Designing a minibinder against a Janthinobacterium SseB domain protein

This site asks a binder to cover hydrophobic patches, pair with an exposed strand edge and accommodate scattered charges, all at once. It belongs to an SseB protein N-terminal domain-containing protein from Janthinobacterium.

Target sequence: MTATPVLTPLKSAFQQSRAENNIELILPELLAAQLHVVIGGQSEQIDLFLVPSPNPERRCVTVAEDPAFLAGIAFPNIPVTGAQLLASIPAEIEVVILHGDGANYLTREQLAWFRRMLAPAA

Starting 67-residue minibinder: MEKDPEEMSDEELREKAAEYPAMSEKEAGEFFYDHVILGKGLERYPLNPDGDNGKLYRVLAEALRNQ

Co-folded model of the target and the binder:
Amino acid sequence: MTATPVLTPLKSAFQQSRAENNIELILPELLAAQLHVVIGGQSEQIDLFLVPSPNPERRCVTVAEDPAFLAGIAFPNIPVTGAQLLASIPAEIEVVILHGDGANYLTREQLAWFRRMLAPAA
Amino acid sequence: MEKDPEEMSDEELREKAAEYPAMSEKEAGEFFYDHVILGKGLERYPLNPDGDNGKLYRVLAEALRNQ
């Protein structure tokens, strides 16, 4: 049995966005994806557990499309849709998506731009 | 280092969002797996149901109830 990572629509959208220099290709697949969010709390207290981003003044929440990619992390995870996450994540928090063979990363500016693309006309 | 996204015009924000991180998938994997798996720099961020992060609290709480 091989542990070959699966090229999901979301992972493929990240690859395509780089190839075409077009971040907006990610949004449809992000909205549709199920993302398992690493948390620190249960039931009465919900905390995010954050890791440093490549920008040391920023932090990321860790997610994965498959909870198997979160194996080895000592903290629980909860599935939500990418649409739910995008709409609710605090503005200062960035996202890292683990794929097993690598990761993709969305900056707070990219997340904010996606939210503006989805917002009704003011 | 930079202005908050809420303070940016649509043009400014689009331009910033188009700036890709310099890291490849592999490089990002190496960076993040070190921090995530080894726990380096892990930081607890409480969600406050009544605050600006209350939306995420509600999303996660609902997801927990449905498991």

All structures and outcomes here are model predictions, untested by experiment. Mutated positions are the binder's, and target residues are labelled as such.

The first step assesses Glu2Asp, Lys16Ser and Ala61Ile; the binder is predicted to perform like the starting design, which stays the current lead. Asp2 keeps the salt bridge to target Arg58, and Ser16 still touches target Glu109. Ile61 adds packing against target Glu44 and Ile46 without evident benefit.

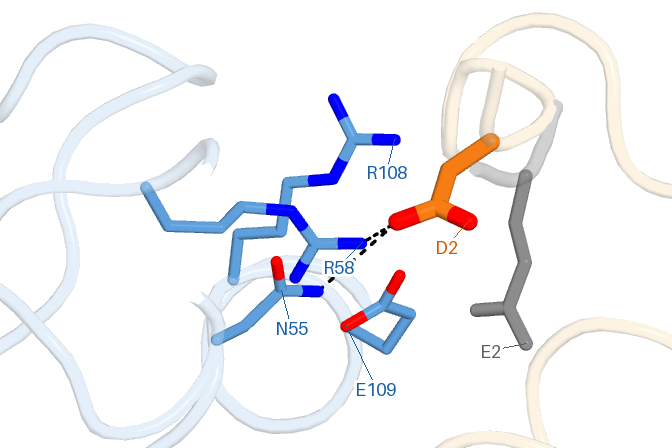
Glu2Asp near target Arg58 and Glu109, with the old side chain gray, the new one orange and target residues blue. Throughout, dashed lines are the polar contacts of just the one model drawn; some don't hold up in repeat predictions, and the text doesn't count them.

The short version for Ala28Val, Val36Ala and Leu60Ile: likely better binding, so all are carried forward. In helix 2, Val28 extends to target Asn104, while Ala36 gives up target Val51 and Ile73. In helix 3, Ile60 trades target Val37 for Ile39. The gains may outweigh the lost packing, but no mutation is isolated.

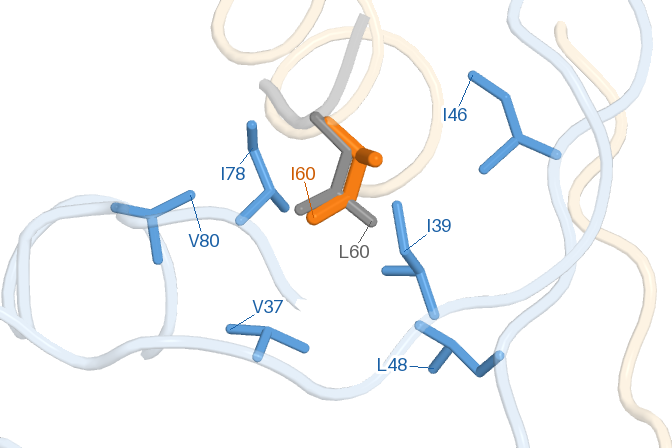
Leu60Ile among target Val37, Ile39, Ile46 and Ile78.

Note that Asp4Lys, Pro5Val and Leu38Lys are expected to strengthen the complex, and they join the current lead. Position 4 loses its salt bridge to target Arg108, but Val5 adds contact with target Ala91 and a backbone hydrogen bond to target Glu92. Lys38 makes no lasting contact, so a better-seated N-terminal loop is a plausible explanation.

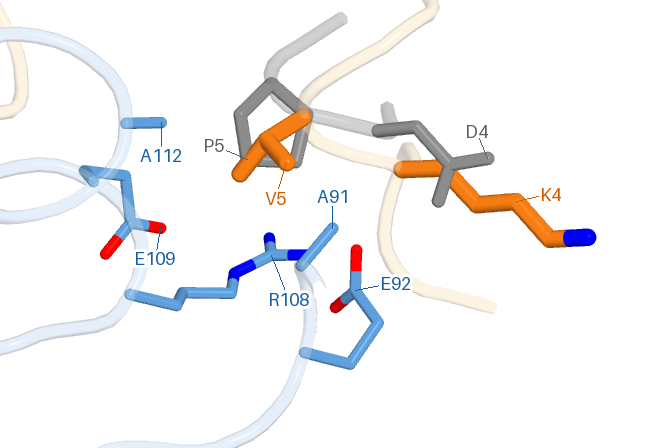
Pro5Val and Asp4Lys beside target Ala91, Glu92 and Arg108.

With Leu42Gln, Asn53Gln and Leu64Lys, the binder is predicted to fall far below the current lead. Loop residue 42 loses target Phe75, and Gln53 slips away from target Pro90. Lys64 exchanges target Ile46 and Ile78 for hydrogen bonds to the target backbone and a salt bridge to its Asp47. These polar gains apparently cannot replace the hydrophobic packing.

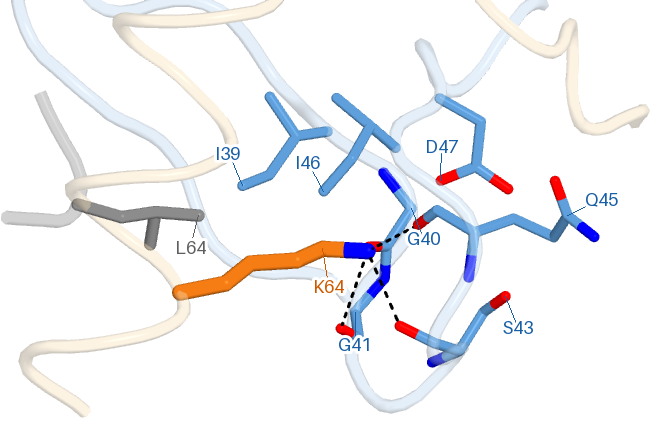
Leu64Lys near target Ile39 and Asp47, with the old binder overlaid on the new pose.

In short, Arg44Lys, Lys55Gln and Ala63Val give much worse predicted binding. In the binder's strand, Arg44 lies against target Phe49 and forms a salt bridge with target Asp47. Lysine does neither, suggesting that the flat guanidinium group matters beyond its charge. Positions 55 and 63 keep their partners.

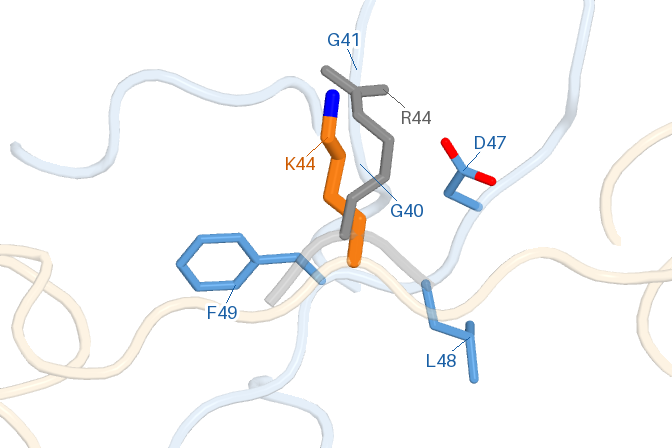
Arg44Lys beside target Gly40, Asp47 and Phe49.

Lys16His and Glu25Leu are expected to weaken the complex. His16 still meets target Glu109. Leu25, in helix 2, keeps the backbone pairing with target Ala103 but loses salt bridges to target Lys11 and Arg18 and a hydrogen bond to target Asn104, making it the likelier cause.

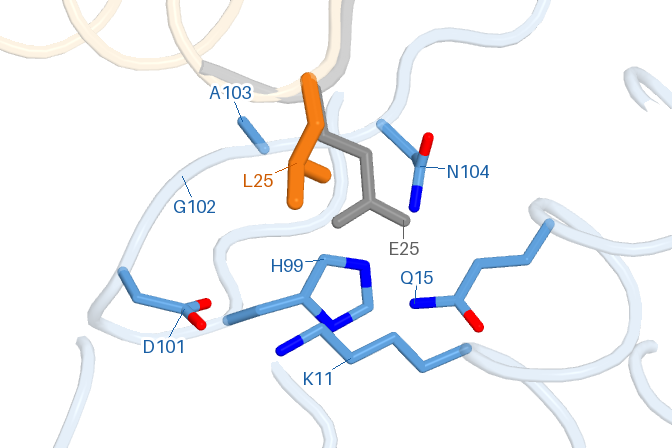
Glu25Leu near target Lys11, Ala103 and Asn104.

The next step assesses Gly41Glu and Leu56Lys; the modelled binder greatly underperforms the current lead. Leu56 rests helix 3 against target Leu48 and Ser88, whereas neither new side chain finds a stable partner. Burying lysine is probably costly, and replacing glycine may also strain its loop.

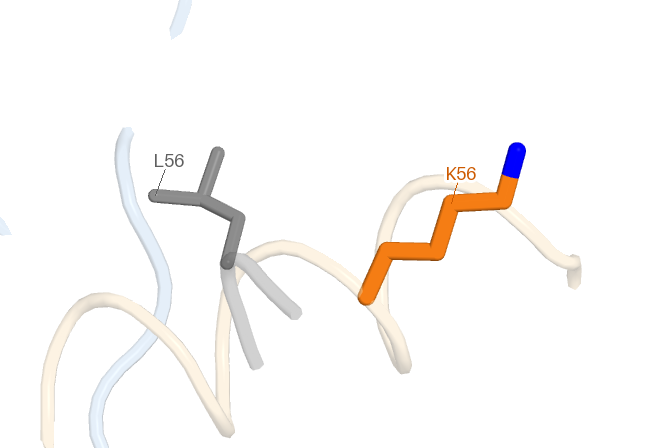
Leu56Lys with the old binder overlaid on the new pose and no target residue near enough to draw.

The short version for Glu6Ile and Ser9Ala: likely no change in binding. Ile6 removes a negative charge near target Glu92, but both new loop residues only graze target Arg116, which may explain the indifference. The current lead stays.

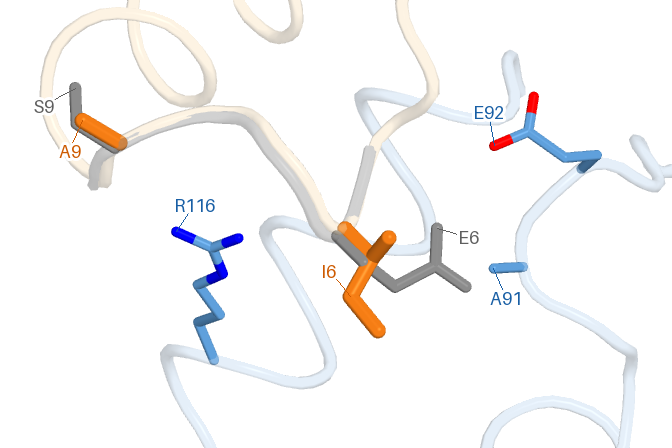
Glu6Ile and Ser9Ala near target Glu92 and Arg116.

Note that Met8Ser, Asp10Val and Arg14Met are expected to weaken the complex. Ser8 loses packing against target Glu109 and a backbone hydrogen bond to target Arg116, while Val10 forfeits the salt bridge to that arginine. Val10 and Met14 both touch target Trp113 from helix 1, apparently without compensating.

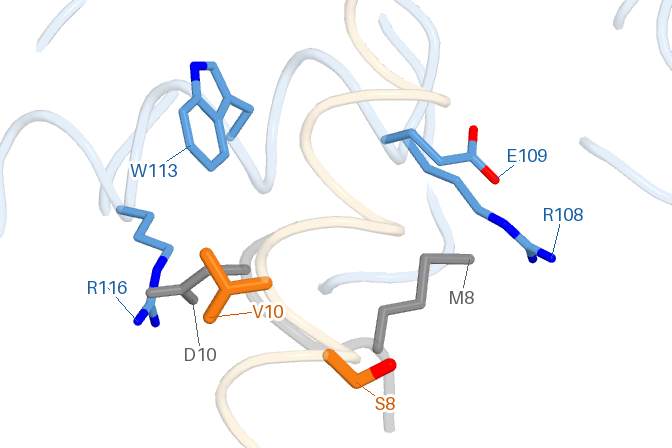
Asp10Val and Met8Ser near target Glu109, Trp113 and Arg116.

With Ala36Leu and Leu64Met, the binder is predicted to outperform the current lead and replaces it. Ala36 reaches only target Thr62, while leucine also reaches target Val51, Ile73 and Leu98. Met64 preserves contact with target Ile46 and Ile78. Filling the hydrophobic pocket around position 36 is the likely gain, though the mutations are not separated.

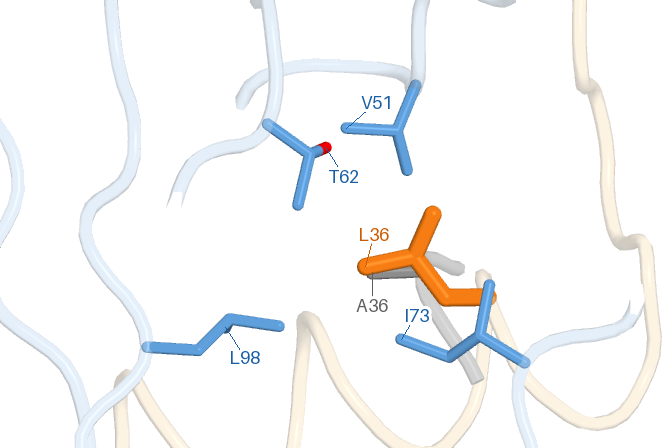
Ala36Leu among target Val51, Thr62, Ile73 and Leu98.

For Asp10Gln, Leu36Ile and Pro46Arg, the short answer is worse predicted binding. Ile36 keeps leucine's partners and Arg46 gains a salt bridge to target Asp47, but Gln10 loses the one to target Arg116. That loss, or a poorer fit of branched isoleucine in the helix, could be responsible.

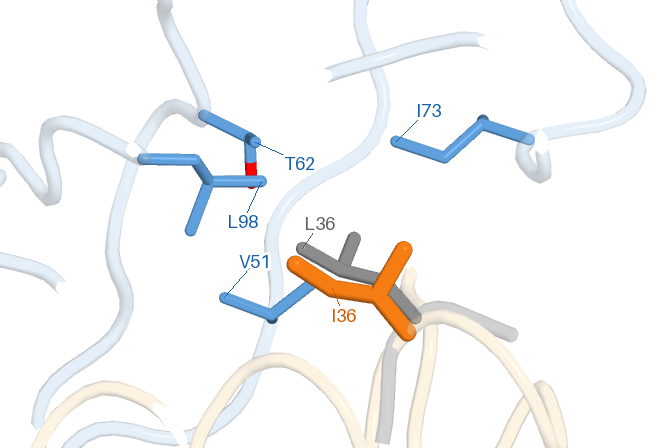
Leu36Ile among target Val51, Thr62, Ile73 and Leu98.

Pro46Lys and Ala61Leu are expected to leave the complex about as stable, and are not kept. Lys46 settles against target Gln45 and Leu61 against target Ile46. Both positions only brush the target beforehand, so they seem peripheral.

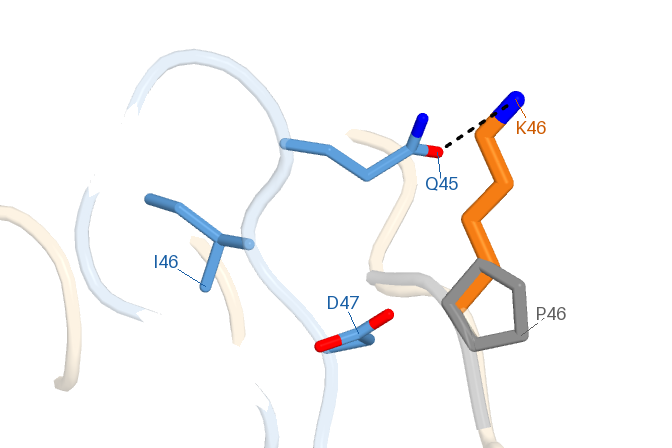
Pro46Lys beside target Gln45, Ile46 and Asp47.

Another step assesses Glu2Leu, Asp10Ser and Leu47Asp; the binder is predicted to trail the current lead badly. Leu47 pairs its backbone with target Ile46 and covers target Ile46 and Leu48. Aspartate loses all of this, plausibly because a carboxylate suits that greasy surface poorly. The other mutations remove salt bridges to target Arg58, Arg108 and Arg116.

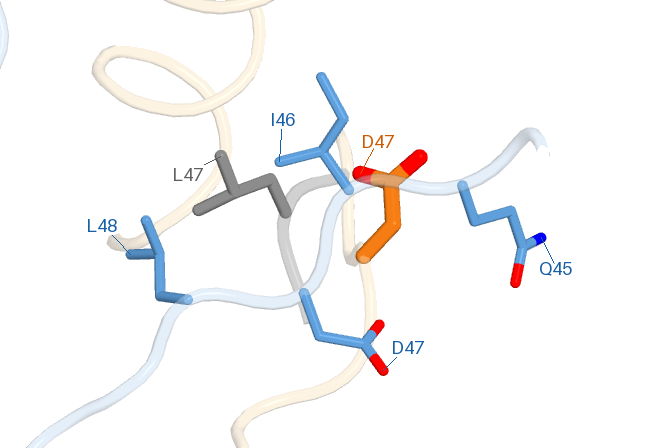
Leu47Asp beside target Ile46, Asp47 and Leu48.

The short version for Asp10Glu, Tyr33Leu and Leu42Gly: likely much worse binding. Glu10 keeps its charge yet misses target Arg116. Leu33 cannot make tyrosine's hydrogen bonds to the backbone of target Phe69 and Gly100, and Gly42 has no side chain to cover target Val51 and Phe75. Each loss could contribute.

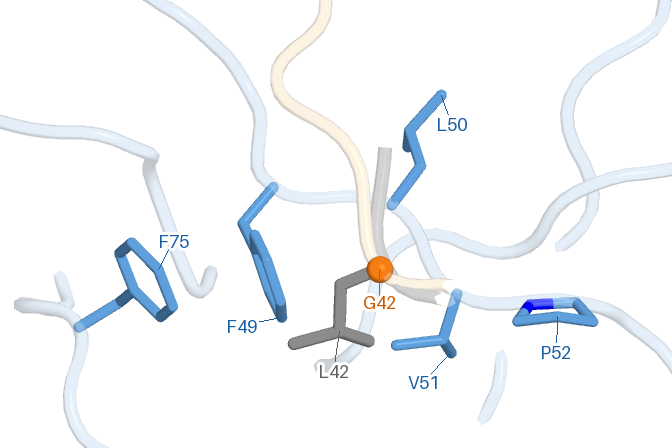
Leu42Gly near target Phe49, Val51 and Phe75.

Note that Ala18Asp, Leu42Arg and Leu56Met are expected to weaken the complex greatly. Position 18 remains marginal, and Met56 still packs, against target Leu48, Leu85 and Ser88. Arg42 leaves target Val51 and Phe75 for Phe49, making it the main suspect given the other substitutions there.

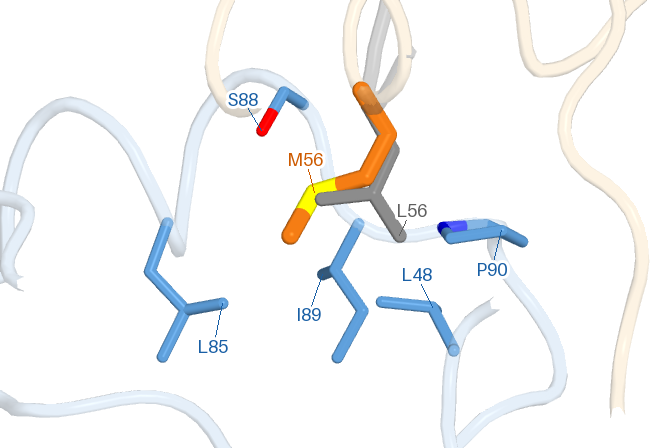
Leu56Met among target Leu48, Leu85, Ser88 and Ile89.

With Met23Arg, Phe32Tyr and Val59Arg, the modelled binder falls far short of the current lead. Tyr32 hydrogen-bonds to target Thr62 but leaves target Pro54, Cys60 and Tyr105, suggesting that the hydroxyl repositions the ring. Arg59 abandons packing against target Val80, Gln84 and Ser88, and Arg23 loses a backbone hydrogen bond to target Arg18.

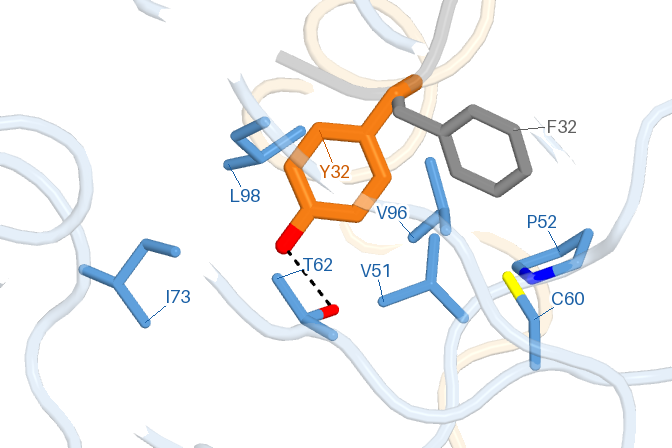
Phe32Tyr among target Val51, Cys60, Thr62 and Val96.

The best design carries Asp4Lys, Pro5Val, Ala28Val, Val36Leu (by way of alanine), Leu38Lys, Leu60Ile and Leu64Met, and is predicted to bind far better than the start.

Final sequence: MEKKVEEMSDEELREKAAEYPAMSEKEVGEFFYDHLIKGKGLERYPLNPDGDNGKLYRVIAEAMRNQ

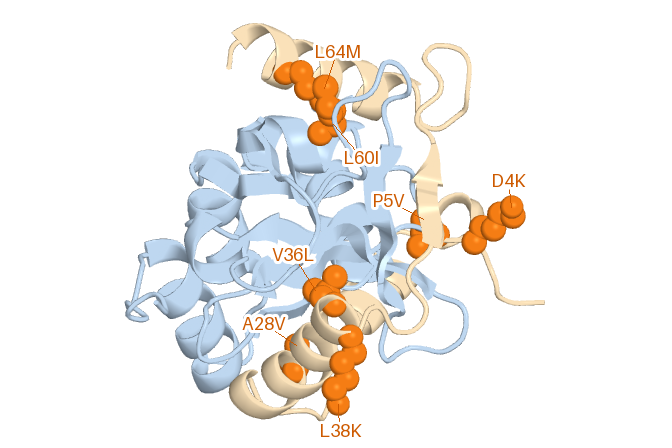
The final complex, with the target pale blue, the binder pale orange and side chains that differ from the start as orange spheres.

The predictions favor hydrophobic side chains across the middle of this interface, although grouped mutations make individual assignments tentative. Binder Phe32, Leu36 and Leu42 cover the surface around target Val51, Ile73 and Phe75. Binder Leu47, Ile60 and Met64 gather around target Ile46, with binder Leu56 and Val59 against target Ser88. Between these patches, binder residues 43, 45 and 47 pair their backbones with the target's strand edge. Valine appears to suit binder positions 5 and 28.

Around that core, the predictions favor specific polar partners: binder Asp10 for target Arg116, binder Glu25 for target Asn104, binder Arg44 for target Asp47, and binder Tyr33 for the target backbone. They argue against charge or lost bulk at binder positions 42, 47, 56, 59 and 64, and against assuming that lysine can stand in for arginine, glutamate for aspartate, or tyrosine for phenylalanine.